Client: The target is the TCTP domain-containing protein from Sporadotrichida: MRVYKDIISGDEMVSDSYPNVLLFEDACLEVKSRLISKNANDDYGIGSNDEEGDGTVDDNSVNVIDIVDSFNLQEITLSKAEWTAYIKTYLPKIKKHLESTGRADRIPVFQKGATALFKHLLEKFDEVQIFAGKGFDVEAGYAYCYYKEQTDAGPTFFYFHDGLREEKF

The starting nanobody is: QVQLQESGGGLVQPGGSLRLSCAASGDIFSLKRMGWYRQSPGKQRELVATISNTGIKMHVYSVKGRFTISRENAKNAWYLQMNSLKPEDTGVYYCHARGYDDSDSWGQGTQVTVSS

Co-folded model of the target and the binder:
């Protein structure tokens, strides 16, 4: 199994154990997720009700996105303007990483593909959920997701692929 | 080597507002980002909001439209404006700072209680 770590934070963002494909000149890692059922909390507070759990919202079960749960991703909110400002600082860091790792010849291809992913996410921005890695580094890469189809088992995730590094377990 | 002190917590009714303040002293030029965490009874400490030294803000989704982090460079302080407070916002709020060396500094915490 290979784990994808963020090049800036080192946070684990996803793994190759999920169905995935590369898009936009390999600048986008697209990953399929599924909703799973999980206990929300320990069983303190509201005791078990043999009859009816009426009036309590805490039934010890919630649906979560498998990738978000597995990698402790944290849902965040940014305005379109805040996200655009973030991207203007983030993509140059990926370029610098390509230079420092001897892949400067990929930079034109990366810039084309990353621009395509940026435009795609911007078009879908009102539908996109954004997640930070567990370390909450605002300068690092995020995970982005939305439902391509209402019948999907979970939302489709998108990552700037050049902002990730693989590490074998 | 950075000391953080919170203020502004208290008791408030649902729908009310509070403004938390964090003052930093010591080696403040070593900080790359600042923020607020909270801990509800029986739960783990969780992020609420963070702001970088360049002004990039991030809020957790659960506080969307209600909480706003800000900072005042002249006072080496950052703030959490909390509006439309709900009972689930009850907890101890900690200010936080992370240095360029990846060290973390924490305040002592201030209690926020939202009760009807």

Consultant: The structures and binding effects discussed here may be plausible, but all are computed, not measured.

Client: Numbering sequentially along each chain, what does G55D+Y100F do in the binder?

Consultant: This mutant scores above the start and becomes the running best. Neither position 55 in CDR2 nor position 100 in CDR3 has a lasting contact with the target, before or after. The contacts don't explain the gain, and neither replacement can be credited alone.

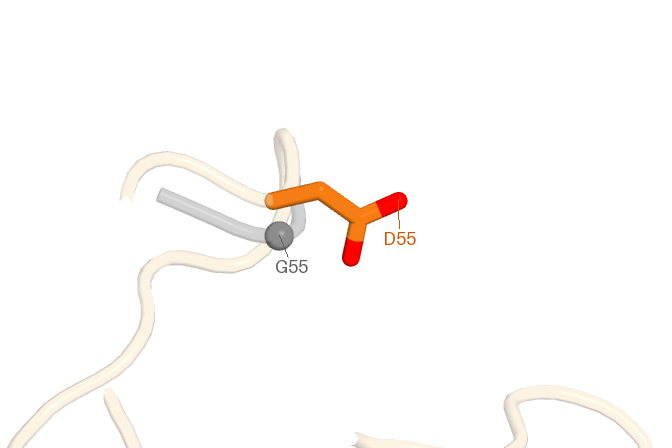
G55D, with the old side chain gray and the new one orange; target residues, blue when drawn, are too distant to appear. Only one of the repeated predictions is pictured each time, with dashes for its possible hydrogen bonds; only those that persist from model to model count as bonds in the text.

Client: What about H59L, in CDR2?

Consultant: It scores far below the running best. Binder His59 makes a backbone-to-backbone hydrogen bond with target Thr77, and with leucine no reliable binding arrangement emerges. Leucine has the same backbone groups, so histidine may help indirectly by holding this segment in shape.

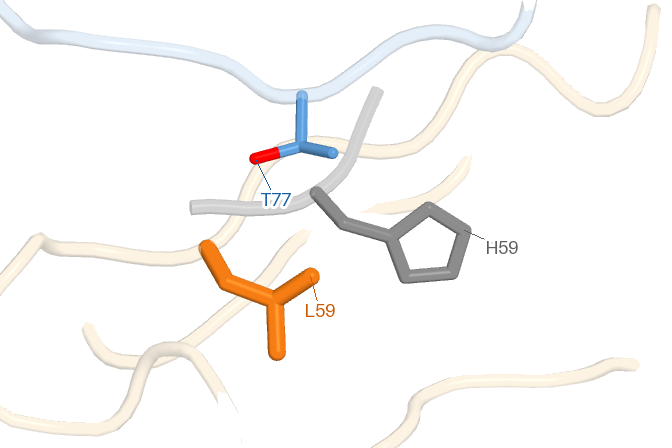
H59L beside target Thr77.

Client: And I56L, in the same loop?

Consultant: That scores above the running best and is carried forward. Binder Ile56 rests against Tyr86 and Thr89 on a target helix, and Val138 in a target loop. Leucine keeps only the helix contacts. Binder Tyr61 gains contact with target Ile76, while binder Arg33 and Ser52 lose hydrogen bonds to target Gly135 and Glu139, respectively. Branching farther from the backbone may fit the helix better, though the contacts don't settle it.

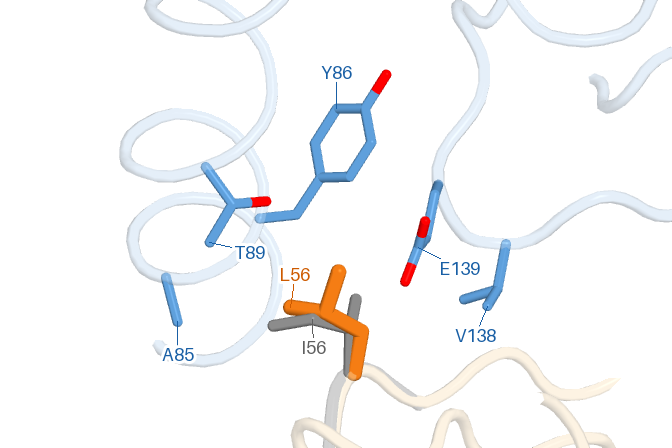
I56L with target Ala85, Tyr86, Thr89, Val138 and Glu139.

Client: How does S52T fare?

Consultant: It scores below the running best. In CDR2, Ser52 only grazes target Val138 and Glu139, whereas threonine presses against both. Binder Thr50 also meets that valine, but binder Leu56 loses target Tyr86. The extra methyl group may shift CDR2 toward the target loop at the helix's expense.

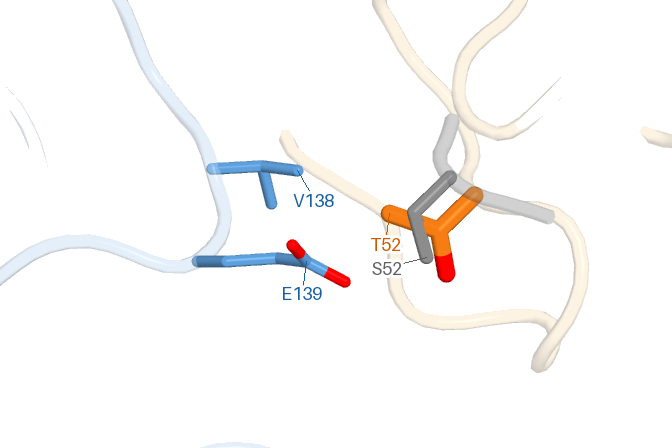
S52T near target Val138 and Glu139.

Client: What happens with R33Q, in CDR1?

Consultant: The mutant scores far above the running best and takes its place. Binder Arg33 forms a salt bridge with target Asp137. Glutamine trades that for hydrogen bonds to the backbone of target Phe136 and Val138, and lies against the valine. Binder Arg98 also gains a hydrogen bond to the backbone of target Gly135. A shorter, neutral amide, able both to donate and to accept hydrogen bonds, seems to suit this loop better than a charge pair.

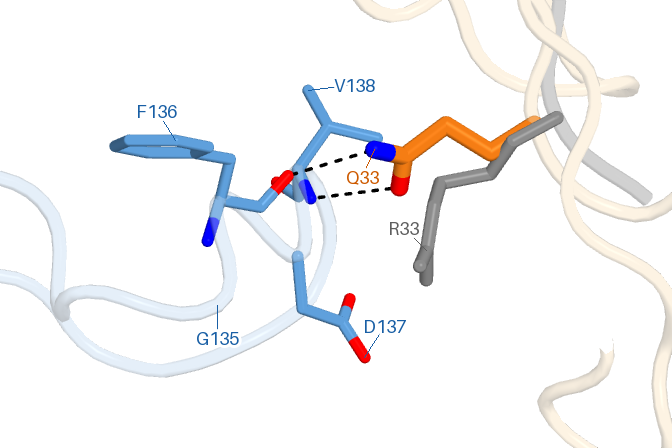
R33Q with target Gly135, Phe136, Asp137 and Val138.

Client: What does L56T do?

Consultant: It scores below the running best, where binder Leu56 now covers target Ala85, Tyr86 and Thr89. Threonine leaves that helix for target Val138, and binder Thr54 gains a hydrogen bond to target Glu139. The replacement is probably too short and polar to provide leucine's hydrophobic packing.

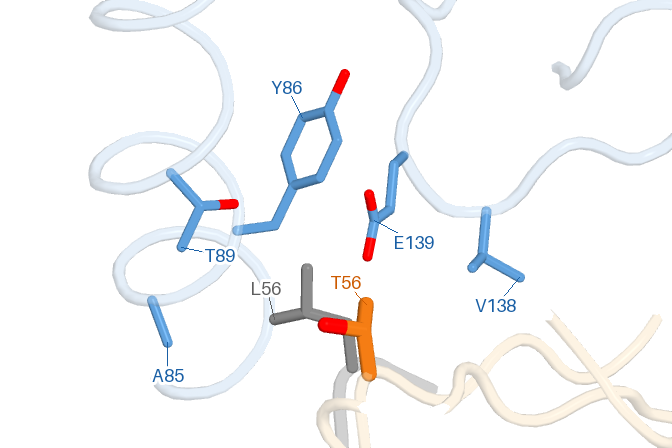
L56T with target Ala85, Tyr86, Thr89, Val138 and Glu139.

Client: And Q33E?

Consultant: Glutamate scores below the running best's glutamine. It retains the packing and backbone hydrogen bond with target Val138, but loses the bond to target Phe136 and sits against target Asp137. The two side chains have nearly the same shape, so the likely costs are repulsion between negative charges and the loss of the amide's hydrogen-bond donor.

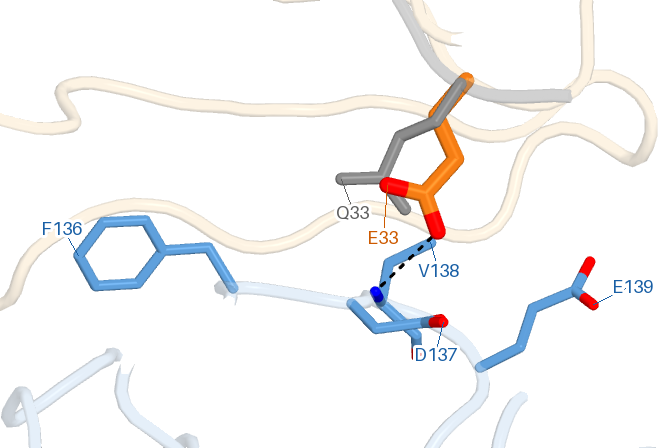
Q33E with target Phe136, Asp137, Val138 and Glu139.

Client: How about N53K+T54K?

Consultant: The pair scores about level with the running best and isn't kept. Binder Asn53 and Thr54 just brush target Glu139. Afterward, binder Lys53 has no persistent contact, and Lys54 only skims target Thr89 and Glu139. Placing positive charges near an acidic residue yields no stable salt bridge here.

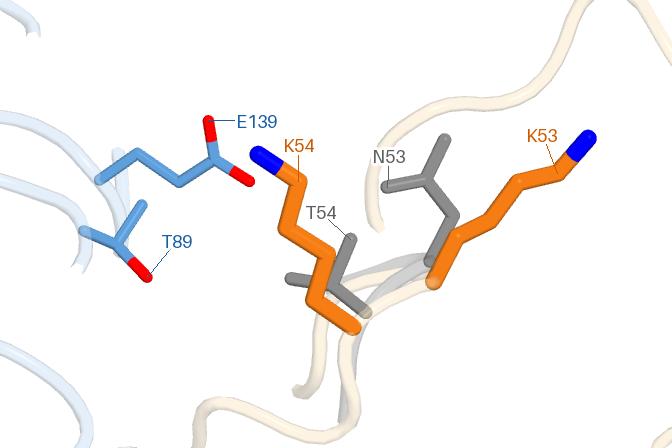
N53K+T54K near target Thr89 and Glu139.

Client: Where does M58Y land?

Consultant: It scores far below the running best. Met58, in CDR2, nestles among target Ile76, Ala132, Phe136, Val138 and Tyr142. Tyrosine swaps target Ala132 for Leu78, and binder Tyr37, Leu56 and Val60 lose target Phe136, Thr89 and Gln74, respectively. New contacts, including a salt bridge from binder Lys32 to target Glu139, don't compensate. Flexible methionine presumably fits this hydrophobic pocket, while a rigid ring displaces the surrounding interface.

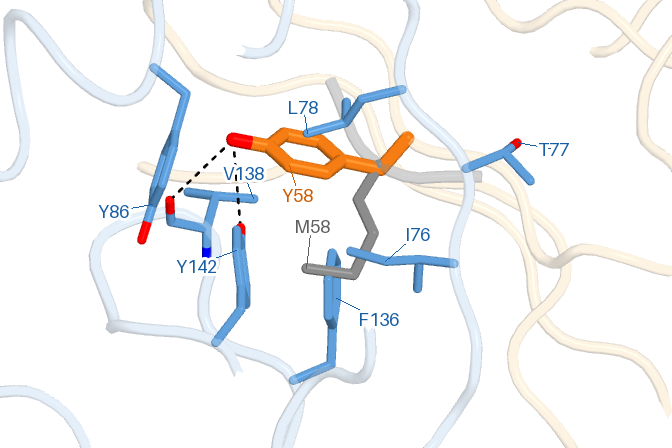
M58Y among target Ile76, Thr77, Leu78, Tyr86, Phe136, Val138 and Tyr142.

Client: What about F29S?

Consultant: Its score is essentially unchanged from the running best, which stays. Neither side chain at this CDR1 position steadily touches the target, so the ring appears to contribute little to the interface.

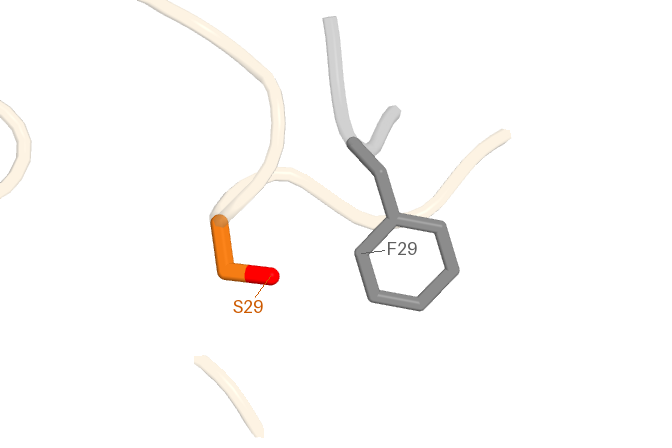
F29S, with the old binder overlaid on the new pose and no target residue near enough to draw.

Client: And S52F?

Consultant: This one scores far below the running best. Binder Ser52 lies at the edge of target Val138 and Glu139, and with phenylalanine the binder can't be placed with any certainty. Together with the threonine result, that suggests little room for anything larger than serine.

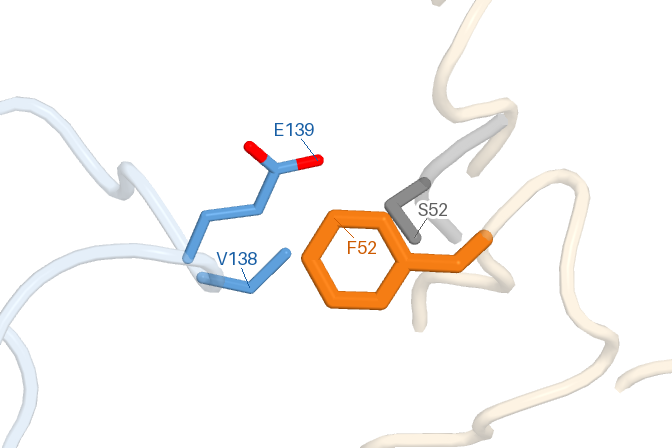
S52F near target Val138 and Glu139.

Client: How does L56Y compare?

Consultant: Tyrosine scores below the running best's leucine. It still meets target Ala85 and Thr89, but not Tyr86. Threonine loses that contact too, while isoleucine has it and still trails leucine, so overall shape probably matters more than bulk or any single contact.

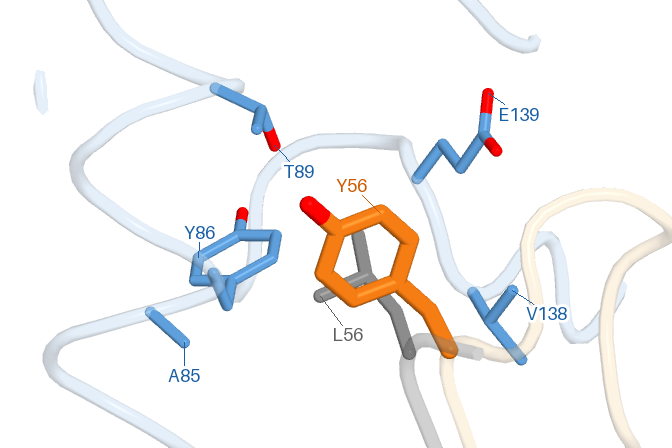
L56Y with target Ala85, Tyr86, Thr89, Val138 and Glu139.

Client: What comes of T50P?

Consultant: A score far below the running best. Binder Thr50 hardly reaches target Phe136, and proline settles against target Val138 instead. Binder Ser52 and Thr54 gain hydrogen bonds to target Glu139, but binder Tyr37 and Val60 lose target Phe136 and Gln74. Proline restricts the backbone and lacks its amide hydrogen, so it may distort the strand leading into CDR2.

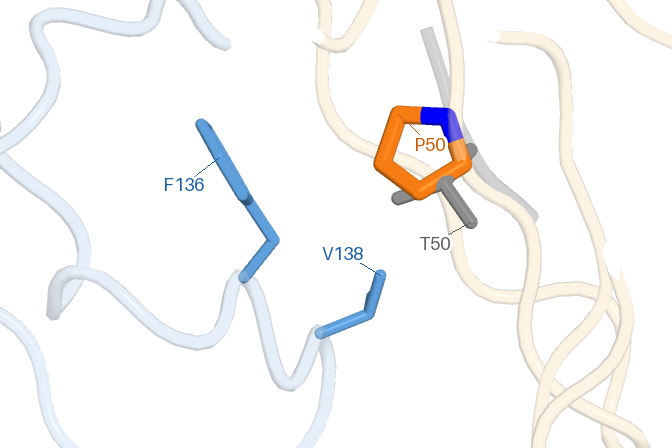
T50P beside target Phe136 and Val138.

Client: And T54N?

Consultant: It scores on a par with the running best and isn't adopted. Binder Asn54 hydrogen-bonds to target Glu139, which threonine only brushes, and binder Ser52 and Leu56 also engage that glutamate. Such polar contacts may merely replace equally good ones with water.

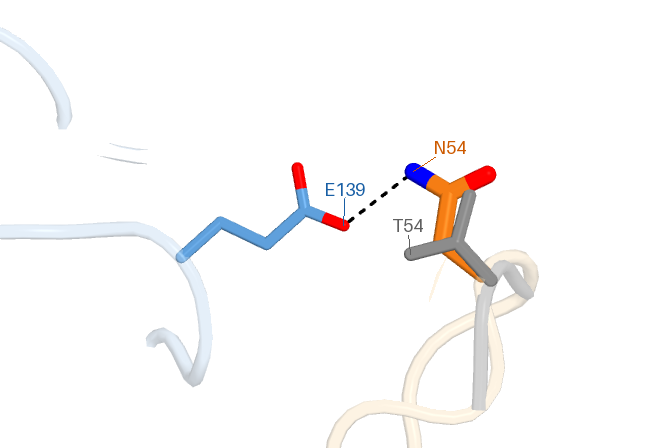
T54N beside target Glu139.

Client: What does K57R change?

Consultant: The score stays about the same, so the running best stands. Binder Lys57 lightly touches target Leu78, Glu82 and Val138, while arginine forms a salt bridge with that glutamate on the helix. The cost of shedding water and immobilizing a long side chain may cancel the attraction.

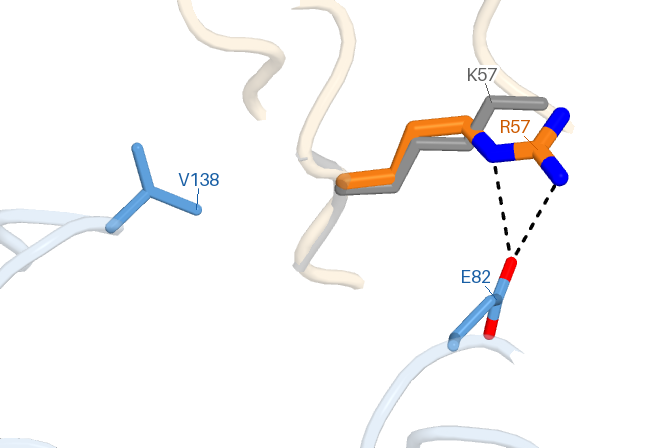
K57R with target Glu82 and Val138.

Client: How about Q33E+N53Q?

Consultant: Together they score below the running best. Binder Glu33 again lies near the negative charge of target Asp137 and lacks the hydrogen bond to target Phe136. Binder Gln53 loses asparagine's faint contact with target Glu139. Since Q33E alone also scores lower, it is the likelier cause.

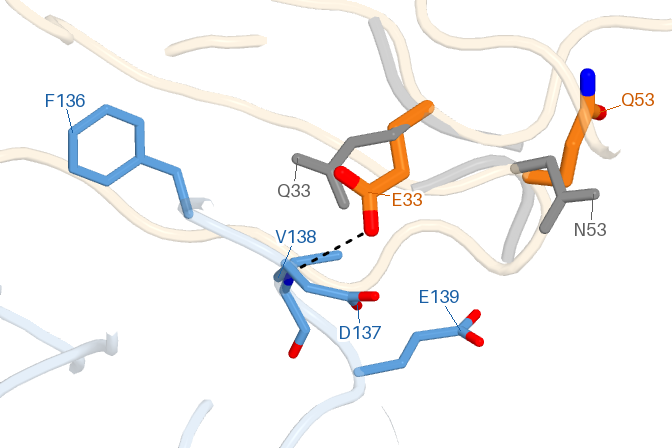
Q33E+N53Q with target Phe136, Asp137, Val138 and Glu139.

Client: And D102G+S103T, in CDR3?

Consultant: This mutant scores roughly even with the running best and isn't retained. Neither position holds a target contact in either form. Binder Gln33 stops packing against target Val138, and binder Leu56 loses target Ala85, at no evident cost.

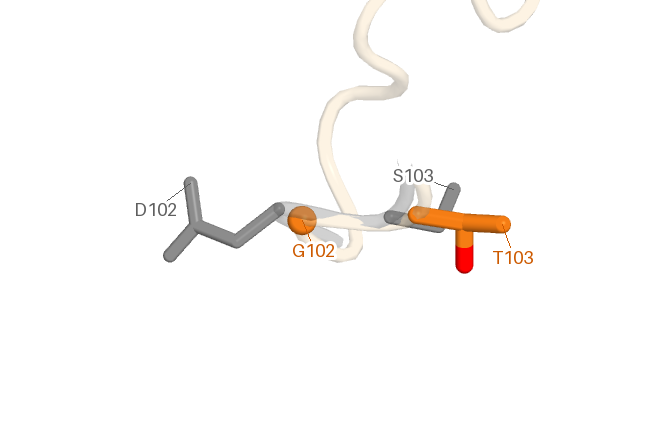
D102G+S103T, with no target residue near enough to draw.

Client: What about H59F?

Consultant: It scores far below the running best. The backbone hydrogen bond from binder His59 to target Thr77 disappears, and phenylalanine only skims target Glu75, Ile76 and Thr77. As with leucine, a purely hydrophobic side chain seems to disturb pairing with this target strand.

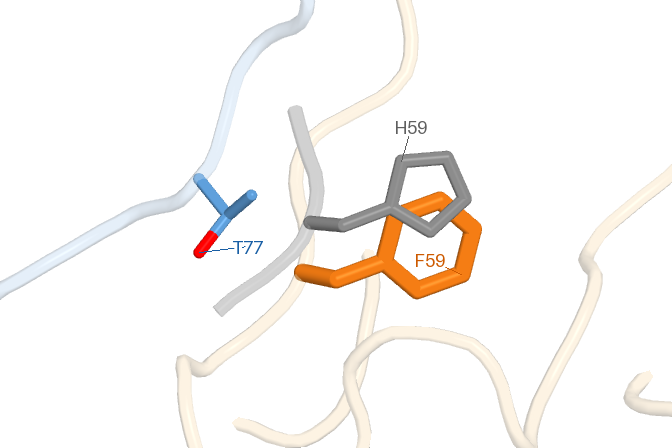
H59F beside target Thr77.

Client: Which design is best overall?

Consultant: The one carrying R33Q+G55D+I56L+Y100F. It scores far above the start, and its interface is predicted with confidence. Its sequence is: QVQLQESGGGLVQPGGSLRLSCAASGDIFSLKQMGWYRQSPGKQRELVATISNTDLKMHVYSVKGRFTISRENAKNAWYLQMNSLKPEDTGVYYCHARGFDDSDSWGQGTQVTVSS

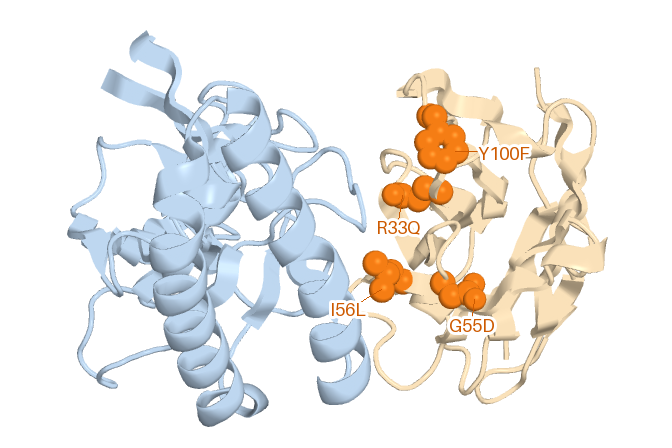
The whole final complex, with the target pale blue, the binder pale orange and side chains that differ from the start as orange spheres.

Client: So what does this target want from a binder?

Consultant: The predictions favor engaging a loop, a helix and a strand together. At the target loop from Gly135 to Val138, they favor a neutral amide at binder position 33 that hydrogen-bonds to the backbone. Around it, binder Arg98 bonds to target Gly135, binder Lys32 pairs with target Asp137, and binder Tyr37 and Leu47 lie against target Phe136.

Against the target helix, they favor leucine at binder position 56 over isoleucine, threonine or tyrosine. The hydrophobic pocket between the target's strand and loop suits a flexible methionine at binder position 58. Along the strand, binder His59 and Tyr61 pair their backbones with target Thr77 and Glu75, supported by packing from binder Val60 and Lys64.

In the binder, the predictions argue against arginine or glutamate at 33, proline at 50, larger residues at 52, tyrosine at 58, and leucine or phenylalanine at 59. Extra polar contacts to target Glu82 or Glu139 bring no clear gain in predicted binding, which appears to depend more on backbone hydrogen bonds and well-fitted hydrophobic side chains.